# Fitting an antibody to a polar helical site on IbaG

This site on the bacterial acid stress protein IbaG mixes basic and polar side chains with a few hydrophobic ones, spread over a helical stretch and an adjoining loop. Water already satisfies most exposed polar groups, so a binder must replace the hydrogen bonds it displaces while fitting closely around the nonpolar surface.

Target sequence: MAMESGEIVRLIQESIPDADVRIDDLKGDGDHYAAHVLSASFRGKSRIQQHQMVYKALKGRMGDQLHALALKTDVPAEN

Starting antibody Fv: VH: EVTLKESGPALVKPTQTLTLTCTFSGFSMSTDIVEVGWIRQPPGKALEWLANIDDKDEKYYNPSLKNRLTISKDTSKNQVVLTMTNMDPVDTATYYCARFDLYLTIVWGQGTMVTVSS VL: DIQMTQSPSSLSASVGDRVTITCLASEDIDGFLAWYQQKPGKAPKLLIYAADTLDSGVPSRFSGSGSGTDYTLTISSLQPEDFATYYCQQQYTIPFTFGGGTKVEIK

Predicted complex (target, then binder):
Amino acid sequence: MAMESGEIVRLIQESIPDADVRIDDLKGDGDHYAAHVLSASFRGKSRIQQHQMVYKALKGRMGDQLHALALKTDVPAEN
Amino acid sequence: EVTLKESGPALVKPTQTLTLTCTFSGFSMSTDIVEVGWIRQPPGKALEWLANIDDKDEKYYNPSLKNRLTISKDTSKNQVVLTMTNMDPVDTATYYCARFDLYLTIVWGQGTMVTVSS
Amino acid sequence: DIQMTQSPSSLSASVGDRVTITCLASEDIDGFLAWYQQKPGKAPKLLIYAADTLDSGVPSRFSGSGSGTDYTLTISSLQPEDFATYYCQQQYTIPFTFGGGTKVEIK
């Protein structure tokens, strides 16, 4: 099952409203994505906790596609 | 196949410093988004998380033990090291190395029993 | 720190019984909860993550449910190999904290 990149971005931002999401279709096939999510809400959390927040935002719709989503999370600079 | 193996002393005297090494295989902290850390279990008691280190060398410690713990890694040797100062008999436990993946699935080492006694 | 209160601390049941184990978090953990099985002398084994998702290879008689602060592990038909201690763990915030455990004994 495939998802459009716009829907992925929307779901993340619904759950993490301050998120800046960059998403790439790695093969141009609508099936293999890389996502880079930047949010102040990740501050003070481990990398796994940050990924958990994004994964939860996708509401399990990426179940089979979890193997096709490369995820990177970061915290914006404080200063 | 991900494996982790703990090594270190089985017996430590009170006030001494414990050093534990985790040697792992099946993943790389230079290329993977991953955390490796330590969880302990006193005999017959609950599990207690101690510390994690991630692929970017960020370190996370249990606040209750932060002043006693140091975690570090040697990515080229696939090793993570935990140091715990001022050991006390209440610190007697099995110490597990653990890898935390992107999906929160944890792979545990077999654990190593550390006894702290005079 | 988020405190995890697990109940009961122990129970005895017969093969075929339905067993439920509960875990209460001191604050909302938003479904970031795992369940582990531990047999004597062994490392814990992951059963369920994200409150309700079975880890690969875990028998379907195990299930997880709950939200907010209240979570439940259910074994629908207890088997002899399910003799173990079960732990919950919150994965919402550092420090990652565990419940006190539930020892399940087969009659």

All structures and binding outcomes here are computed predictions, with no affinity measurements behind them. Numbering is sequential along each chain. Antibody residues carry the label VH or VL, and unlabelled residues belong to IbaG.

In the starting model, VH meets Ser46, Arg47, Ile48 and Gln52, while VL meets Ser46, Gln49, Gln52, Met53 and Lys56. Each candidate makes a substitution in the reference, the best design so far, and is compared with it.

## 1. VH E35V

VH E35V probably leaves the antibody binding less tightly, according to the prediction. In CDR-H1, VH Glu35 hydrogen-bonds to Ser46 and the backbone of Ile48, and also rests against Ile48. Valine's side chain cannot make those bonds, which may explain the loss, although the candidate's pose is too uncertain to interpret.

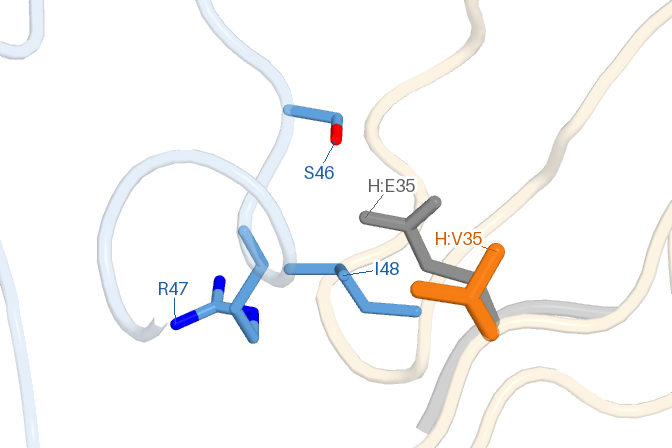
VH E35V laid onto the reference pose near Ser46, Arg47 and Ile48, with the old side chain gray, the new one orange and target residues blue. The close-ups each come from a single predicted structure, whose polar contacts are dashed; a bond that most other predictions lack is treated as absent in the text.

## 2. VH I33Y

For VH I33Y, the predicted classification is affinity-reducing. VH Ile33, also in CDR-H1, only grazes Arg47 and His51. A bulky aromatic ring may be hard to accommodate here, but no reliable pose is available to check that idea.

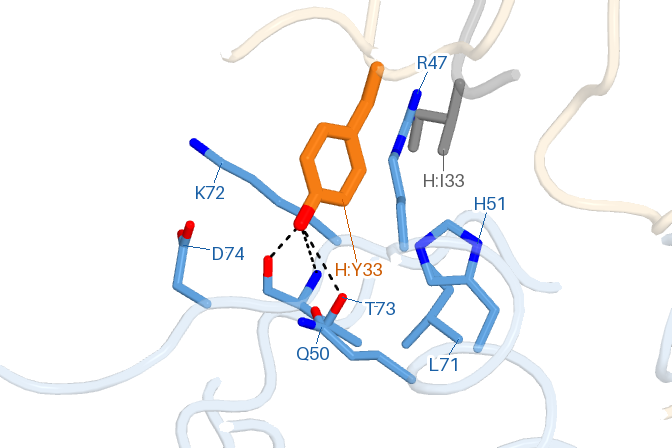
VH I33Y with target residues including Arg47, Gln50 and His51.

## 3. VH Y103Q

The thing to know about VH Y103Q is that it strengthens the modelled interaction. The CDR-H3 tyrosine brushes Leu66 and His67, whereas glutamine lightly touches Gln52. A slimmer, flexible amide may suit these polar surroundings, though such faint contacts do not explain the gain. This candidate becomes the reference.

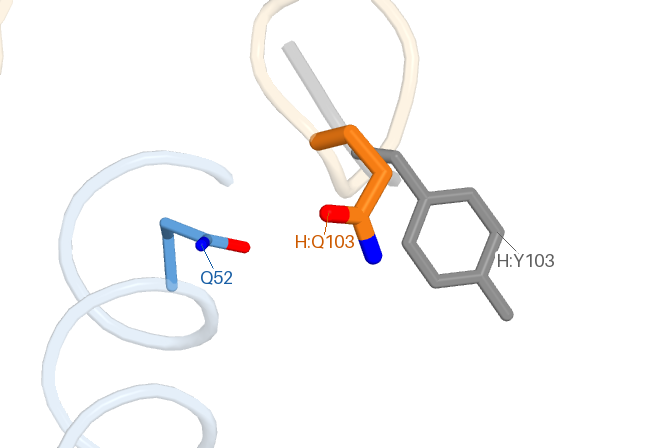
VH Y103Q beside Gln52, with the earlier antibody laid onto the new pose.

## 4. VH D55N

VH D55N makes little difference to predicted binding. VH Asp55 in CDR-H2 forms a salt bridge with Arg47, while neutral asparagine keeps no consistent target contact. Neighbouring VH Asp54 also pairs with Arg47 in the starting model, so this charge may be dispensable. The reference stays as it is, as it does after any tie.

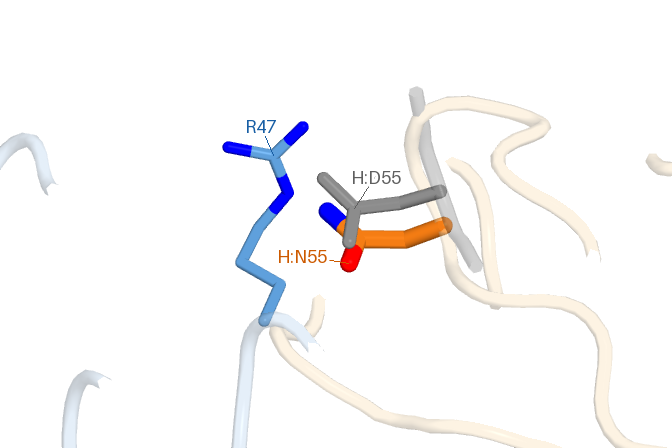
VH D55N beside target Arg47.

## 5. VH I33T

VH I33T is expected to leave the antibody binding about as tightly. Isoleucine and threonine both skim Arg47 and Ile48. Both branch at the beta carbon, so, given the tyrosine result, size and shape seem to matter more here than polarity.

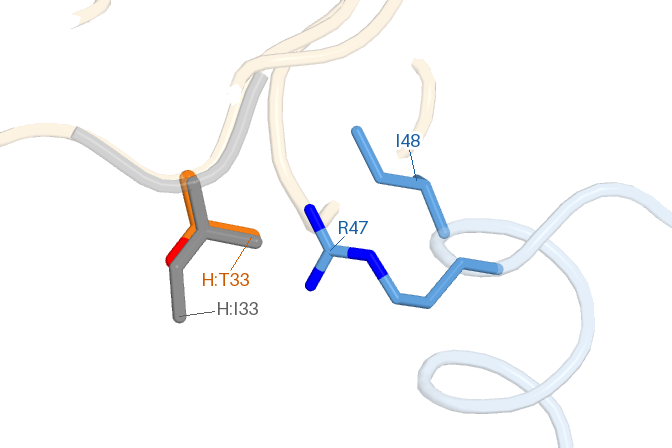
VH I33T with target Arg47 and Ile48.

## 6. VH V34I

The prediction classes VH V34I as affinity-neutral. The CDR-H1 valine has marginal contact with Ile48, and isoleucine has no persistent contact with IbaG. The position probably contributes little directly, leaving the extra carbon with nothing to offer.

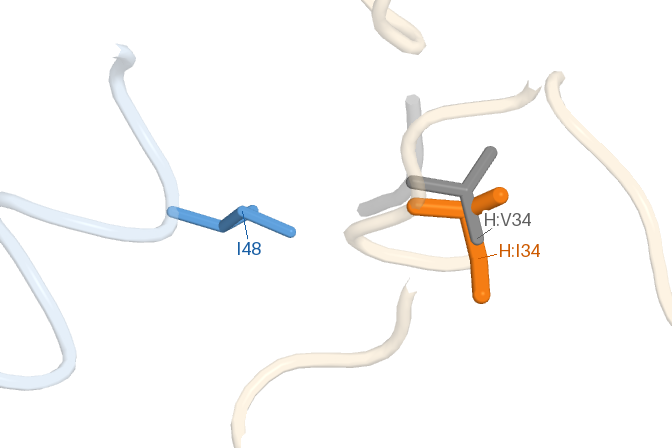
VH V34I near target Ile48.

## 7. VH E35D

The main point about VH E35D is that it weakens the predicted interaction. Aspartate keeps the charge and the packing against Ile48 but loses the hydrogen bond to Ser46. Although VH Ile33 now packs against Arg47, that arginine loses its salt bridge with VH Asp54 and the hydrogen bond from VH Tyr60 to its backbone. VL Tyr92 also stops packing against Lys45.

Aspartate is one methylene shorter than glutamate. Together with the valine result, this suggests that the position needs a polar group with enough reach.

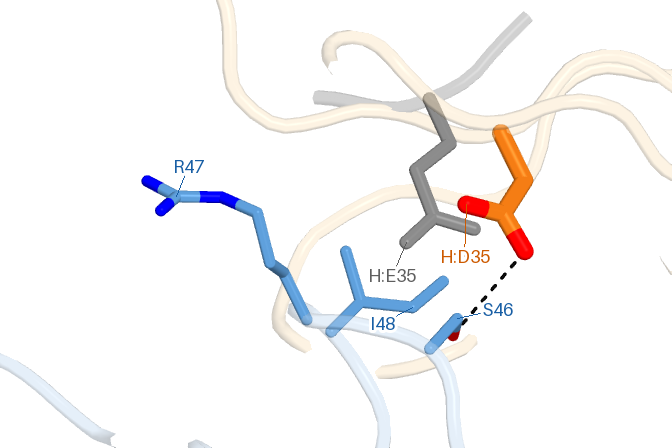
VH E35D with target Ser46, Arg47 and Ile48.

## 8. VH L102V

VH L102V makes computed binding weaker. Both side chains at this CDR-H3 position lie against Ile48 and Tyr55. However, VH Leu104 loses its packing against Ile48, while the VL Tyr92 backbone gains a hydrogen bond to Gln49. Shorter, beta-branched valine may cover the hydrophobic patch less well or shift the loop.

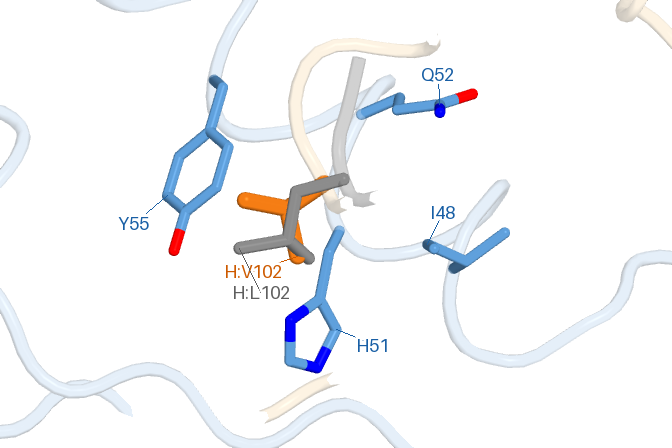
VH L102V among target Ile48, His51, Gln52 and Tyr55.

## 9. VL F32Q

VL F32Q probably leaves modelled binding about as tight. In CDR-L1, VL Phe32 lies across Gln52, Met53 and Lys56. Glutamine only brushes Gln52 and Lys56, and the packing of VL Tyr92 against Lys45 disappears. The contacts do not explain why these losses are tolerated.

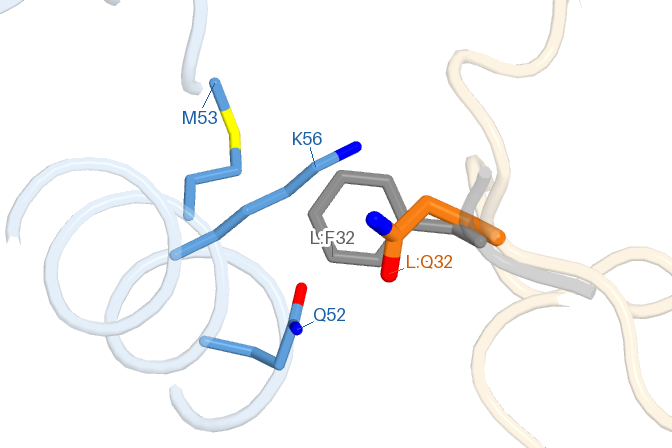
VL F32Q with target Gln52, Met53 and Lys56.

## 10. VH K56E

For VH K56E, the computed classification is affinity-neutral. VH Lys56 in CDR-H2 rests against Arg47, and glutamate keeps that contact while adding a salt bridge. Opposite charges attract, but the cost of stripping water from them may cancel the benefit.

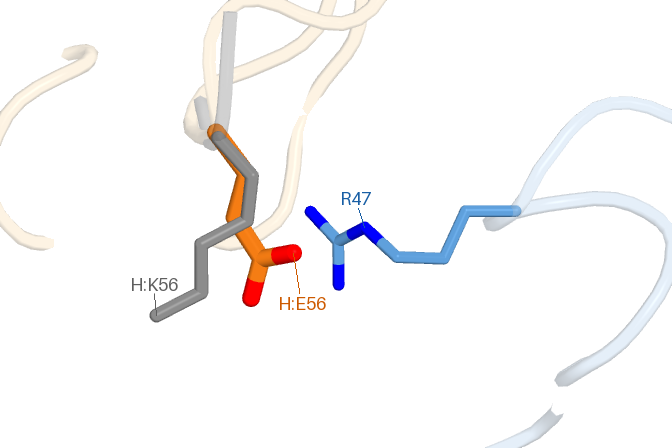
VH K56E beside target Arg47.

## 11. VH D101M

What matters about VH D101M is that it weakens the predicted interaction. Aspartate and methionine each make only glancing contact with Ile48, so direct contacts offer no explanation. One possibility is that the aspartate helps to shape CDR-H3.

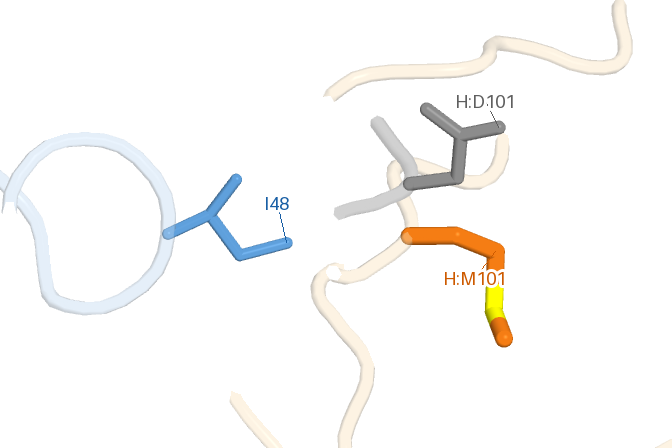
VH D101M near target Ile48.

## 12. VH K56Y

VH K56Y makes predicted binding essentially no different. Tyrosine packs against Arg47, as lysine does. With basic, acidic and aromatic residues faring alike, this position appears permissive.

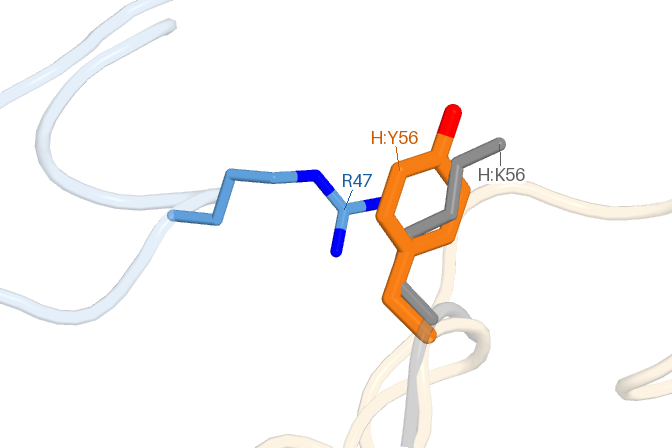
VH K56Y beside target Arg47.

## 13. VH L104G

VH L104G is expected to leave the antibody binding more tightly. VH Leu104 in CDR-H3 presses against Ile48, Gln49 and Gln52, whereas glycine scarcely reaches Gln52. Meanwhile, the backbone of VH Asp101 gains a hydrogen bond to Gln52. Removing the side chain may give the loop the room or flexibility to make that bond. The reference now carries VH Y103Q+L104G.

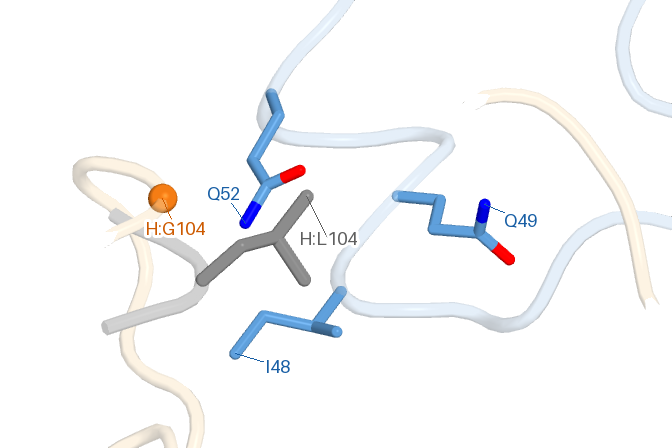
VH L104G with target Ile48, Gln49 and Gln52.

## 14. VL I94S

The prediction classes VL I94S as affinity-reducing. VL Ile94 in CDR-L3 shares a backbone-to-backbone hydrogen bond with Gly44, which serine merely grazes. Hydrogen bonds also disappear between VL Thr93 and the Gly44 backbone, and between the VL Asp30 backbone and target Lys56. New packing of VH Phe100 against Ile48 and Gln52 apparently fails to compensate. Serine has the same backbone groups, so isoleucine's side chain may be helping to hold them in place.

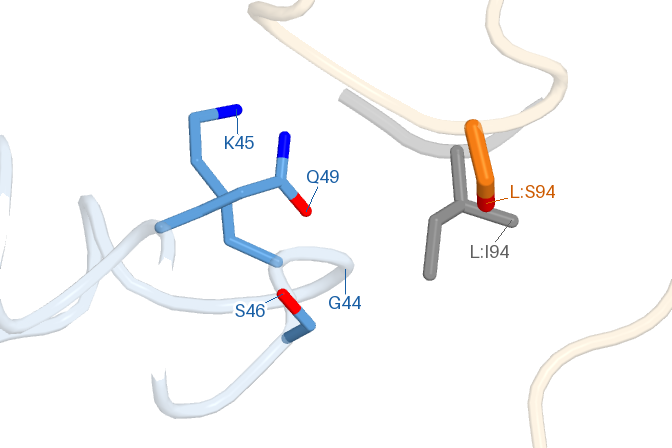
VL I94S with target Gly44, Lys45, Ser46 and Gln49.

## 15. VL F96L

VL F96L makes predicted binding stronger. The CDR-L3 phenylalanine packs against Gln49, while leucine touches it only lightly, and VL Ile94 gains packing against Ser46. The smaller side chain may let CDR-L3 settle against the target's loop. This substitution joins the reference.

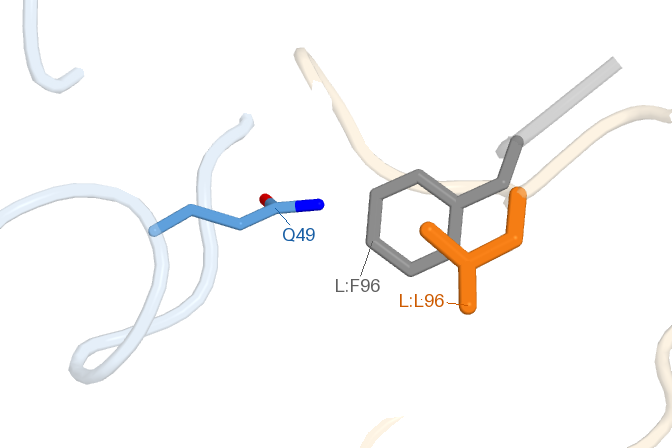
VL F96L beside target Gln49.

## What the predictions favor

The best design combines VH Y103Q+L104G with VL F96L. It is predicted to bind far better than the start, with moderate confidence in the modelled interface.

Final sequence: VH: EVTLKESGPALVKPTQTLTLTCTFSGFSMSTDIVEVGWIRQPPGKALEWLANIDDKDEKYYNPSLKNRLTISKDTSKNQVVLTMTNMDPVDTATYYCARFDLQGTIVWGQGTMVTVSS VL: DIQMTQSPSSLSASVGDRVTITCLASEDIDGFLAWYQQKPGKAPKLLIYAADTLDSGVPSRFSGSGSGTDYTLTISSLQPEDFATYYCQQQYTIPLTFGGGTKVEIK

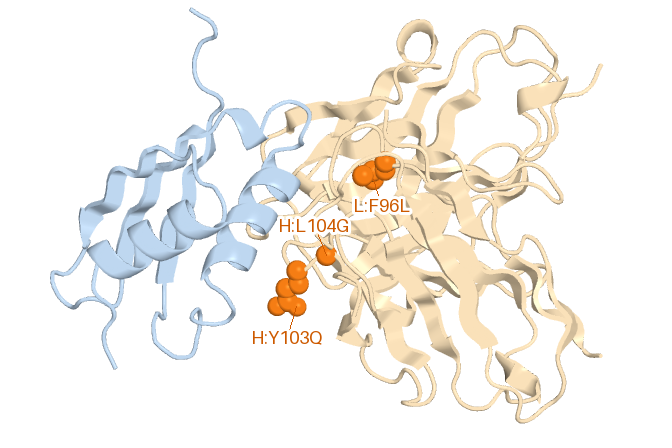
The final complex, with IbaG pale blue, the antibody pale orange and side chains that differ from the start as orange spheres.

The predictions favor accurately placed hydrogen bonds supported by hydrophobic packing. That means glutamate at VH 35 to reach Ser46, leucine at VH 102 against His51 and Tyr55, and aspartate at VH 101, with the backbones of the last two bonding to Gln52. Isoleucine is favored at VL 94, where the backbone pairs with Gly44.

Beside these positions, the models prefer less bulk: glutamine at VH 103, glycine at VH 104 and leucine at VL 96. VH Asp54 and VH Asp55 pair with Arg47, and VL Asp30 with target Lys56, but an extra salt bridge to Arg47 brings no clear predicted gain. VH 34, VH 55, VH 56 and VL 32 tolerate the substitutions tried.

The predictions argue against shortening VH Glu35 or VH Leu102, and against tyrosine at VH 33, methionine at VH 101 or serine at VL 94. Around Gln49 and Gln52, they appear to favor leaving room for the antibody's backbone to approach.